Tuning a nanobody against a Streptomyces DUF3052 protein

The starting design is a 112-residue nanobody that sits across a helical face of its target, a DUF3052 domain-containing protein from Streptomyces longisporoflavus. All structures and binding outcomes here are computed predictions, and none has been measured.

Target sequence: MSETARQASSGRDLAERLGFEPSQTVLVFGRGGECDQALRASIEEVTGAEVVNEEYADAVDVVLLWWRRDDGDLRDTLTRAKESLADGGRIWLLTPKVEHDGYVDPSEINDSGQAAGLGQTSSITLTRNWLAACLQPPAVM

Starting nanobody: EVQLVESGGGLVQAGGSLRLSCVASGITVETAILAWYRQPPGNERDWVATIHGSTKLYADSVKGRFTVSRDNAKNTLYLQMNSLEPEDTATYYCWDFVDDIWGQGTLVTVSS

Backbone model:
């Protein structure tokens, strides 16, 4: 039981931990480097559909946003990502861990999210080098 | 501790075939997100292929010629390379996405 829990928490089922479901449309924004194709493979295994880019004209269920400290204005980027979301959609903001270049302070994530009208609902370790924060619009309006 | 050990590289003539192996320990190849990368001499690493579950993704430059696969019983990742070209000359690495672990690499040289 504890070995299985440790193995699951090490992220081998990442797409499920990120809450992907069959038939969801996933928009990827930013550059993950070596991680782009690997995360894409994990997502598409669950959703059954190719991820989309900014040229996609319709609303999406999830935005994956690769972000580093010096990538510009996080608030503005989150505002644009929110505009792409279908009802009930969410943003996964992917940022480097503290020991890596481009680390983003958790307070900056929270503040930028709130300024964009988003609340952080969870945080997980994505890989040894990356964190993932889930940001969502308020469900009750 | 995660370890990845590549083997199977060597000298092959253009048009030939070669199969690379990556033996894993500390992870289960069946459930892992694994990739092949290559580094041509004097150049940066280039993505080659990724496998997770039933999903396989390939760089455009290798589609139709290379196949990624695995043998779960041997906990081993493979790269079958067919119709090799001199431009395929590189050190080939396997990579574990979640743990960010690279193998030591295996050199493939394709002669014209």
């Amino acid at each position: 039981m504890s070995e299985t829990a440790r193995q699951a928490s090490s992220g081998r089922d990442l797409a499920e931990r990120l809450g992907f479901e069959p038939s969801q449309t996933v928009l990827v924004f930013g550059r993950g480097g070596e991680c782009d194709q690997a995360l894409r493979a994990s997502i598409e295994e669950v959703t059954g559909a190719e991820v989309v880019n900014e040229e996609y004209a319709d609303a999406v269920d999830v935005v994956l946003l690769w972000w580093r400290r010096d990538d510009g204005d996080l608030r503005d980027t989150l505002t644009r990502a929110k505009e792409s979301l279908a009802d009930g959609g969410r943003i996964w903001l992917l940022t480097p861990k503290v020991e890596h270049d481009g680390y983003v302070d958790p307070s900056e994530i929270n503040d930028s999210g709130q300024a964009a009208g988003l609340g952080q609902t969870s945080s997980i370790t994505l890989t040894r080098n990356w964190l993932a924060a889930c940001l969502q619009p308020p469900a009750v309006m | 501790e995660v370890q990845l050990v590549e083997s199977g590289g060597g000298l092959v003539q253009a048009g030939g075939s070669l199969r690379l192996s990556c033996v894993a320990s500390g992870i289960t190849v069946e459930t892992a997100i694994l990739a092949w990368y290559r580094q041509p001499p004097g150049n940066e690493r280039d993505w080659v292929a990724t496998i997770h579950g039933s999903t396989k993704l390939y760089a455009d430059s290798v589609k139709g010629r290379f196949t990624v696969s695995r043998d779960n019983a041997k906990n081993t990742l493979y790269l079958q390379m067919n119709s090799l070209e001199p431009e395929d000359t590189a050190t080939y690495y396997c990579w574990d996405f979640v743990d960010d672990i690279w193998g030591q690499g295996t050199l493939v040289t394709v002669s014209s």

Residues are numbered sequentially along each chain, without an antibody numbering scheme. The nanobody's CDR2 loop rests on the target helix around Ala41 and hydrogen bonds to Glu45. In CDR3, Trp95 and Phe97 lie against target Cys35 and Ala38, while the following residues reach the target loop at Arg128 and Asn129. From the framework, Tyr37 and Trp102 meet target Glu34, and Trp47 meets target Gln37. Each step makes substitutions in the parent, meaning the best design so far.

Problem: Binder His52 rests on target Ala41 and Ser42, and binder Ser54 hydrogen bonds to target Glu45. What do His52Arg and Ser54Asn do together?

Solution: The pair is predicted to destabilize the complex strongly, and no reliable pose emerges. Arginine may be too long for this spot, or asparagine may disturb the bonding to Glu45.

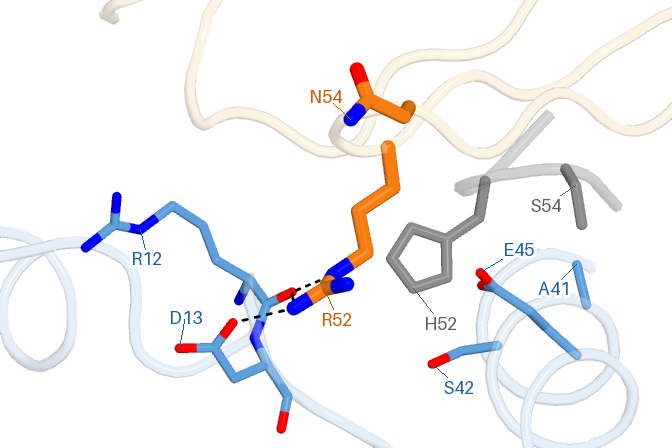
His52Arg and Ser54Asn, with old side chains in gray, new ones in orange, and target residues including Ala41, Ser42 and Glu45 in blue. Throughout, dashed lines are the polar contacts of just the one model drawn; some don't hold up in repeat predictions, and the text doesn't count them.

Problem: Binder Ile27 has no regular partner on the target, while Leu57 lies against target Arg40 and Ala41. How do Ile27Asp and Leu57Trp fare?

Solution: They are predicted to destabilize the complex greatly, leaving the nanobody's placement uncertain. Tryptophan could crowd the helix, though its effect cannot be separated from that of the new charge at position 27.

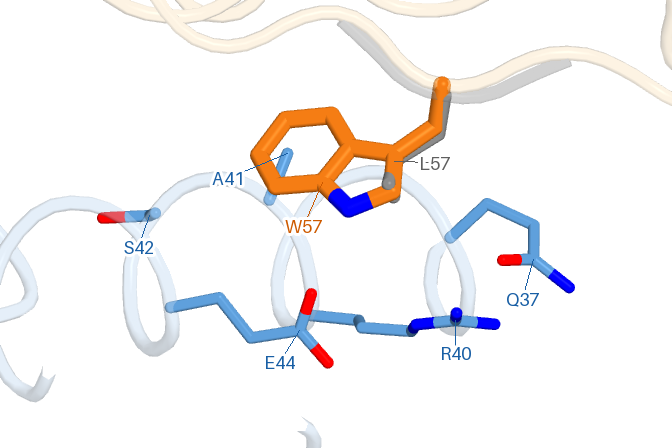
Leu57Trp laid onto the parent's pose, near target Arg40 and Ala41.

Problem: Binder Thr55 touches target Ala41 and hydrogen bonds to Glu45, and binder Phe97 sits among target Leu14, Cys35, Ala38, Leu39 and Thr127. What follows from Thr55Met with Phe97Leu?

Solution: A large destabilization is predicted, with no dependable pose. Methionine lacks the hydroxyl that threonine offers Glu45, a plausible cost, but leucine may contribute too.

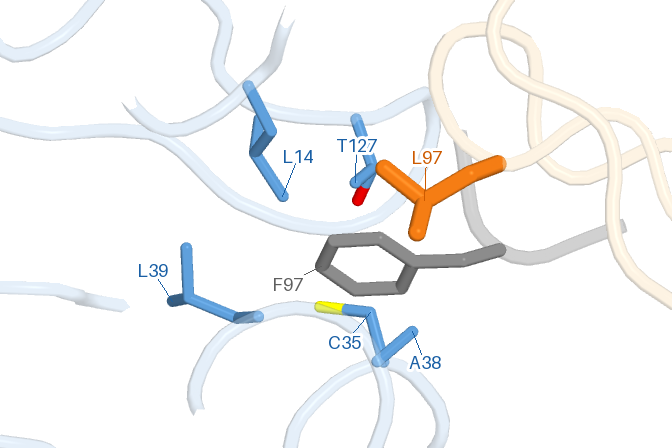
Phe97Leu among target Leu14, Cys35, Ala38, Leu39 and Thr127.

Problem: What does Leu57Tyr do alone, replacing the binder leucine that covers target Arg40 and Ala41?

Solution: It is predicted to destabilize the complex. The new contacts are uncertain, but a rigid aromatic ring probably fits this helix surface less well than leucine's branched tip.

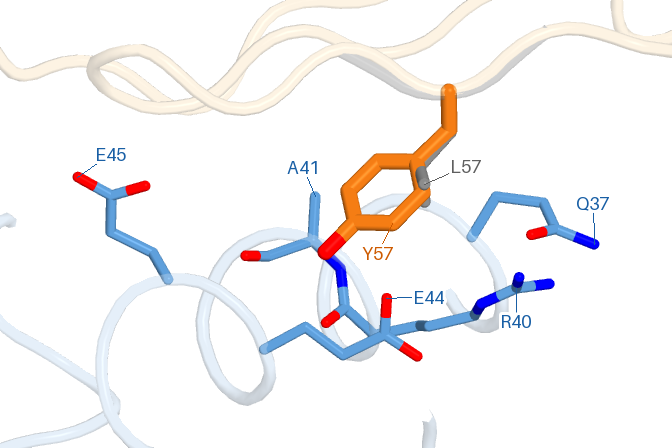
Leu57Tyr overlaid on the parent's pose, beside target Arg40, Ala41 and Glu44.

Problem: Binder Ile27, in CDR1, makes no consistent contact with the target. How does the complex respond to Ile27Gln?

Solution: Predicted stability is essentially unchanged, and the parent is kept. Glutamine finds no lasting partner either, which suggests that this position contributes little directly to the interface.

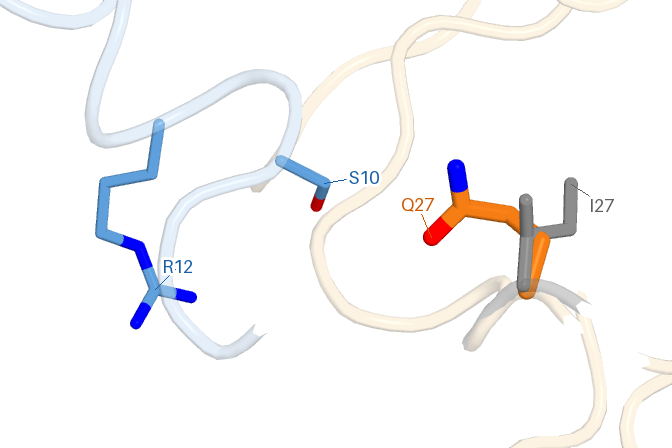
Ile27Gln, shown with target Ser10 and Arg12.

Problem: Leu57Asp puts a negative charge where the binder's leucine meets target Arg40 and Ala41. What is the effect?

Solution: The substitution is predicted to destabilize the complex sharply, and no trustworthy pose results. A nearby arginine does not guarantee a salt bridge. Leucine probably covers nonpolar surface on Ala41 and the stem of Arg40, which short, charged aspartate would do poorly.

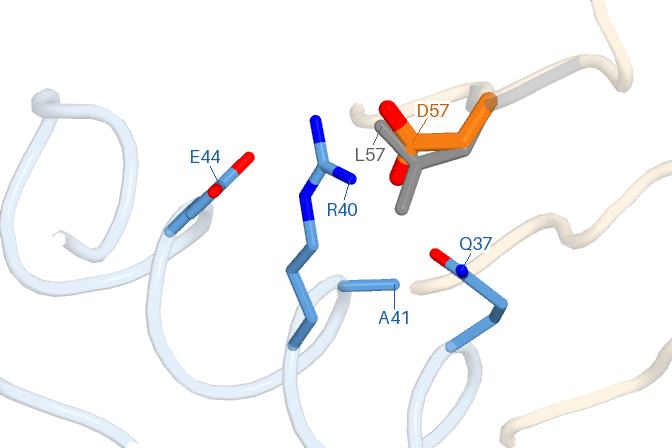
Leu57Asp placed on the parent's pose, next to target Arg40 and Ala41.

Problem: Phe97Tyr adds a hydroxyl to the binder ring surrounded by target Leu14, Cys35, Ala38, Leu39 and Thr127. How does that play out?

Solution: The complex is predicted to be much less stable, and its arrangement becomes unclear. This largely nonpolar patch may offer neither room nor a hydrogen-bond partner for the hydroxyl.

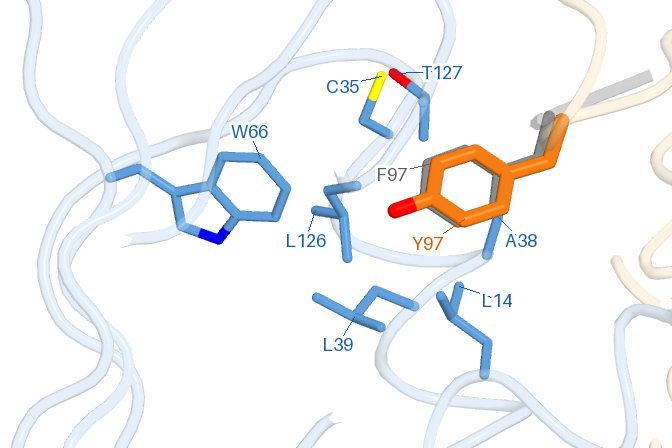
Phe97Tyr with target Leu14, Cys35, Leu39, Trp66 and Thr127.

Problem: Binder Gly26 has no persistent target contact, whereas Ile33 touches target Ala38 and Ser42. What comes of Gly26Ala with Ile33Leu?

Solution: Together they are predicted to destabilize the complex, and there is no firm pose to explain why. Leucine's different branching may fit the helix poorly, or losing glycine may strain CDR1.

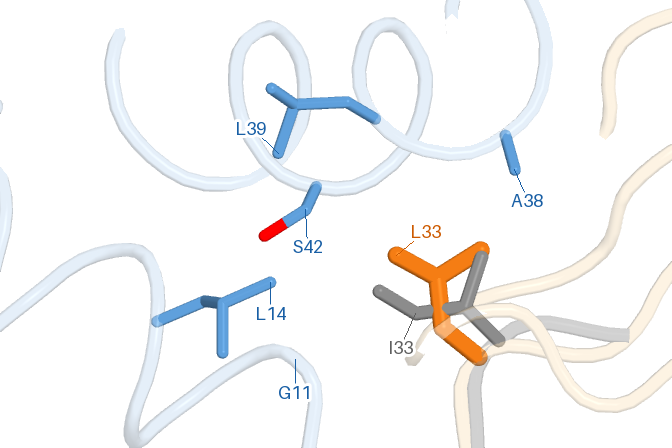
Ile33Leu near target Gly11, Ala38 and Ser42.

Problem: What if Ile33Leu, at the binder position facing target Ala38 and Ser42, comes with Ile27Leu, at a position outside the regular interface?

Solution: This combination is predicted to destabilize the complex severely, again without a settled pose. Suspicion falls on the shared Ile33Leu, although neither step isolates it.

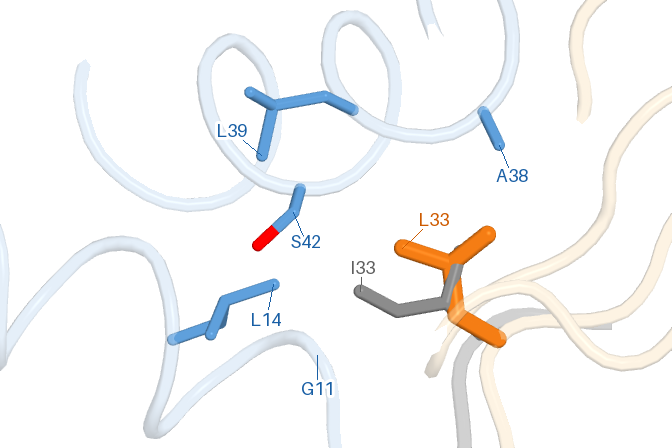
Ile33Leu with target Leu14, Ala38, Leu39 and Ser42.

Problem: Binder His52 lies on target Ala41 and Ser42, and the backbone of binder Asp99 hydrogen bonds to target Arg128. What happens with His52Gln and Asp99Trp?

Solution: The prediction is a major destabilization, and the nanobody cannot be placed with confidence. Losing histidine's compact ring could matter, as could trading a negative charge for bulk near a target arginine.

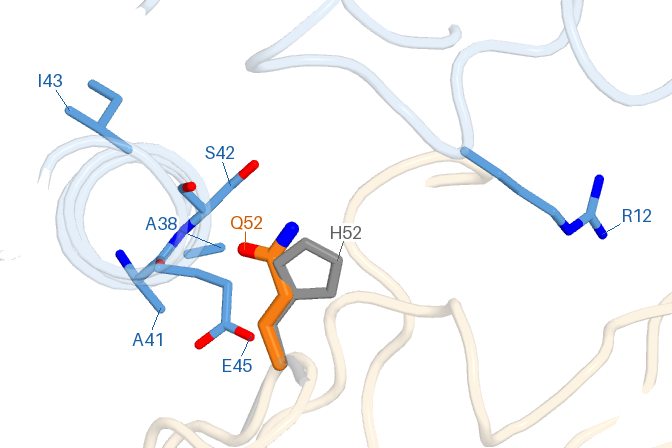
His52Gln superimposed on the parent's pose, near target Ala41, Ser42 and Glu45.

Problem: Binder Val98 forms a backbone-to-backbone hydrogen bond with target Arg128. What does the extra carbon of Val98Ile do?

Solution: It is predicted to stabilize the complex, and Val98Ile joins the parent. The same backbone bond persists, so the contacts at this position do not explain the gain. A slightly larger nonpolar side chain may fill nearby space better.

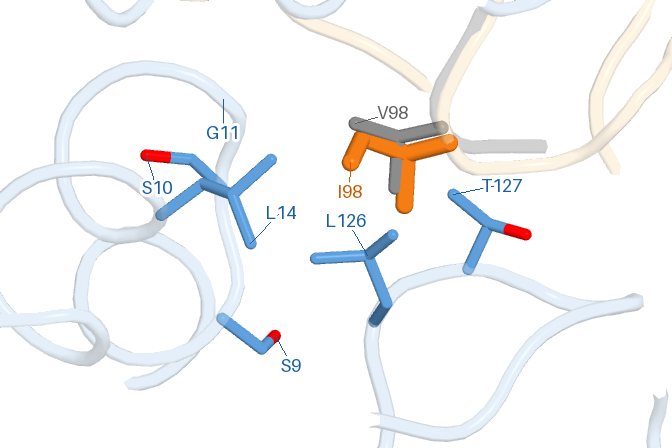
Val98Ile with target Gly11, Leu14, Leu126 and Thr127.

Problem: Binder Ile33 now touches target Gly11, Ala38 and Ser42, and binder Ile98 holds the backbone bond to target Arg128. Where do Ile33Thr and Ile98Leu lead?

Solution: The pair is predicted to stabilize the complex, and both are carried forward. Thr33 keeps only the contact with Ala38, while Leu98 preserves the backbone bond. The smaller threonine may ease crowding, or leucine's shape may suit its surroundings, but neither can be credited alone.

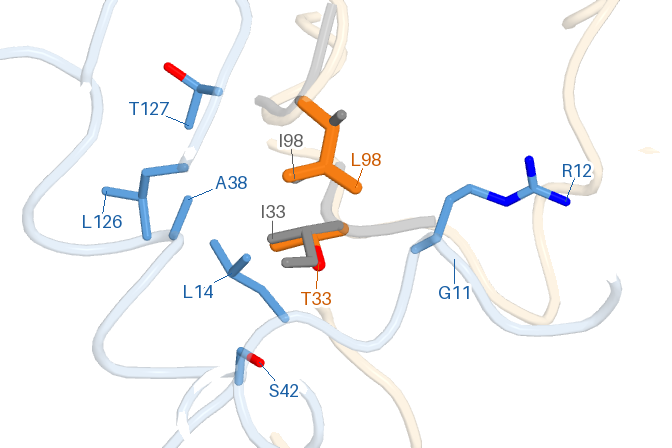
Ile33Thr and Ile98Leu with target Gly11, Arg12, Ala38 and Ser42.

Problem: Phe97Ala removes the binder ring that contacts target Leu14, Cys35, Ala38, Leu39 and Thr127. What is the result?

Solution: The substitution is predicted to stabilize the complex and becomes part of the parent. Ala97 only grazes Ala38 and Thr127, but contacts appear elsewhere. Binder His52 hydrogen bonds to target Asp13, binder Asp96 forms a salt bridge with target Arg12, and binder Leu98 reaches target Arg17. The ring may have been obstructing a closer fit with this part of the target, which would also agree with the outcome for the larger tyrosine.

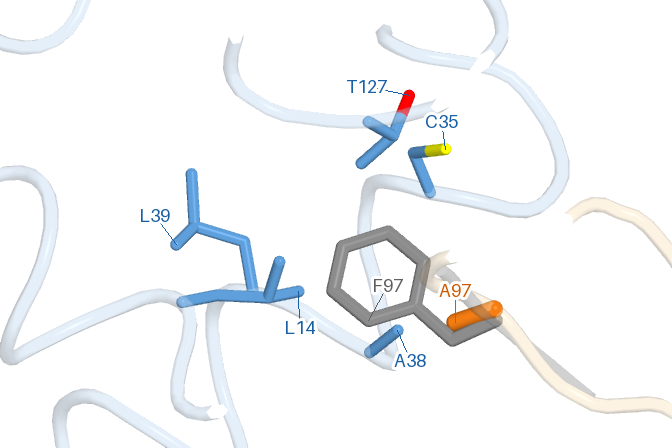
Phe97Ala among target Leu14, Cys35, Ala38, Leu39 and Thr127.

Problem: Binder His52 now bonds to target Asp13 and lies against Ala41, Ser42 and Glu45. Binder Thr55 touches target Ala41 and hydrogen bonds to Glu45. How do His52Arg and Thr55Asp affect the complex?

Solution: They are predicted to destabilize it heavily, and no credible pose remains. Aspartate would probably be repelled by Glu45, and arginine may be unable to reproduce histidine's close fit.

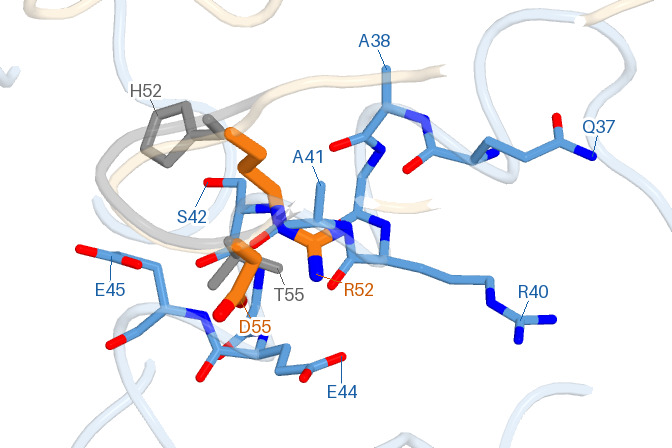
His52Arg and Thr55Asp laid onto the parent's pose, along target Ala41, Ser42 and Glu45.

Problem: Binder Gly53 just brushes target Glu45, and binder Leu57 still covers target Arg40 and Ala41. What do Gly53Phe and Leu57Val bring?

Solution: A steep loss of stability is predicted. Phe53 leans on Glu45, but Val57 only skims target Gln37, Ala41 and Glu44, and binder Trp95 loses contact with target Cys35. Valine may be too short, or the new ring may push the nanobody out of position.

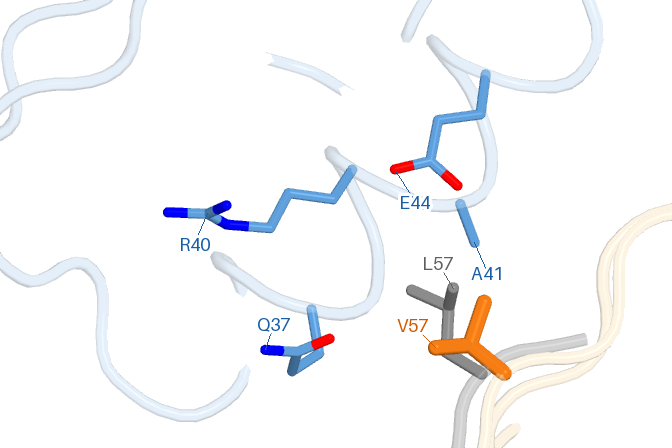
Leu57Val beside target Gln37, Arg40, Ala41 and Glu44.

Problem: Binder Leu57 meets target Arg40 and Ala41, while binder Leu98 lies along target Arg12 and Arg17 and bonds to the Arg128 backbone. What about Leu57Ala with Leu98Phe?

Solution: These are predicted to destabilize the complex substantially. Phe98 retains leucine's contacts, but Ala57 has no steady hold on the target, and binder Trp95 again parts from target Cys35. Lost packing at position 57 seems the likelier cause, though the pairing leaves that open.

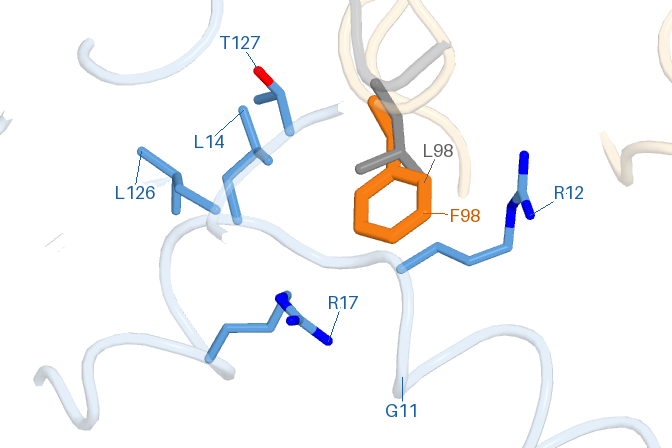
Leu98Phe with target Arg12, Leu14 and Arg17.

Problem: Binder Ala97 lightly touches target Ala38 and Thr127. Binder Asp100 rests against target Arg128 and Asn129, hydrogen bonding to the latter. How do Ala97Pro and Asp100Phe turn out?

Solution: The pair is predicted to destabilize the complex strongly, so the parent stands. Pro97 contacts Ala38 and Phe100 contacts Arg128, but the bond to Asn129 is gone. Binder Leu98 loses both target Arg17 and its backbone bond to Arg128, and binder Trp95 loses target Cys35. Proline's rigid backbone may reshape CDR3, while phenylalanine cannot replace aspartate's polar contact.

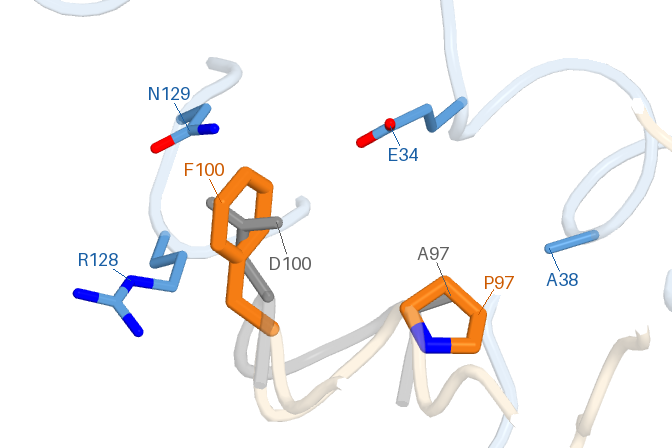
Ala97Pro and Asp100Phe with target Glu34, Ala38, Arg128 and Asn129.

The best design overall carries Ile33Thr, Phe97Ala and Val98Leu, the last reached by way of isoleucine. Its interface is modelled with confidence, and its complex is predicted to be far more stable than the starting one.

Final nanobody: EVQLVESGGGLVQAGGSLRLSCVASGITVETATLAWYRQPPGNERDWVATIHGSTKLYADSVKGRFTVSRDNAKNTLYLQMNSLEPEDTATYYCWDALDDIWGQGTLVTVSS

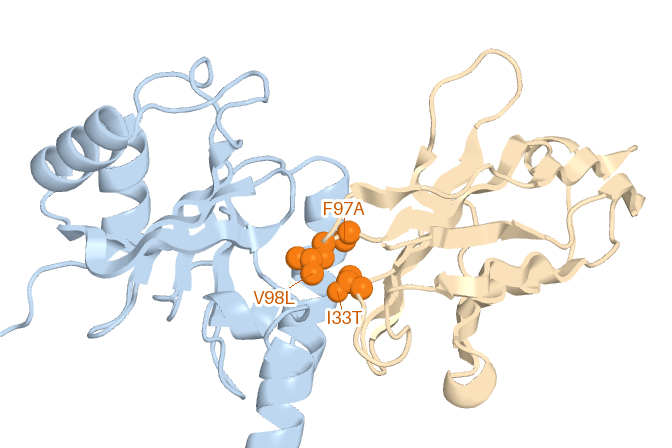
The whole final complex, with the target in pale blue, the binder in pale orange and the side chains changed from the start as orange spheres.

Along the target helix, the predictions favor keeping binder Leu57 over target Arg40 and Ala41. Tyrosine and aspartate each do worse there, as do pairs containing tryptophan, valine or alanine. They also favor the small hydroxyl side chains of binder Ser54 and Thr55 at target Glu45, binder His52 by target Asp13, and binder Thr33 on target Ala38, though this evidence comes from paired substitutions. Binder Tyr37, Trp47, Trp95 and Trp102 supply aromatic packing from target Glu34 to Ala38 and remain untested.

In CDR3, the predictions favor a small alanine at position 97 and an aliphatic residue such as leucine at 98, with its backbone bonded to target Arg128. Acidic side chains complete the modelled interface, with binder Asp96 and Asp99 pairing with target Arg12, and binder Asp100 bonding to target Asn129. The changes to avoid appear to be an aromatic ring at 97, added bulk or charge where CDR2 meets the helix, and anything that pulls the CDR3 backbone away from Arg128.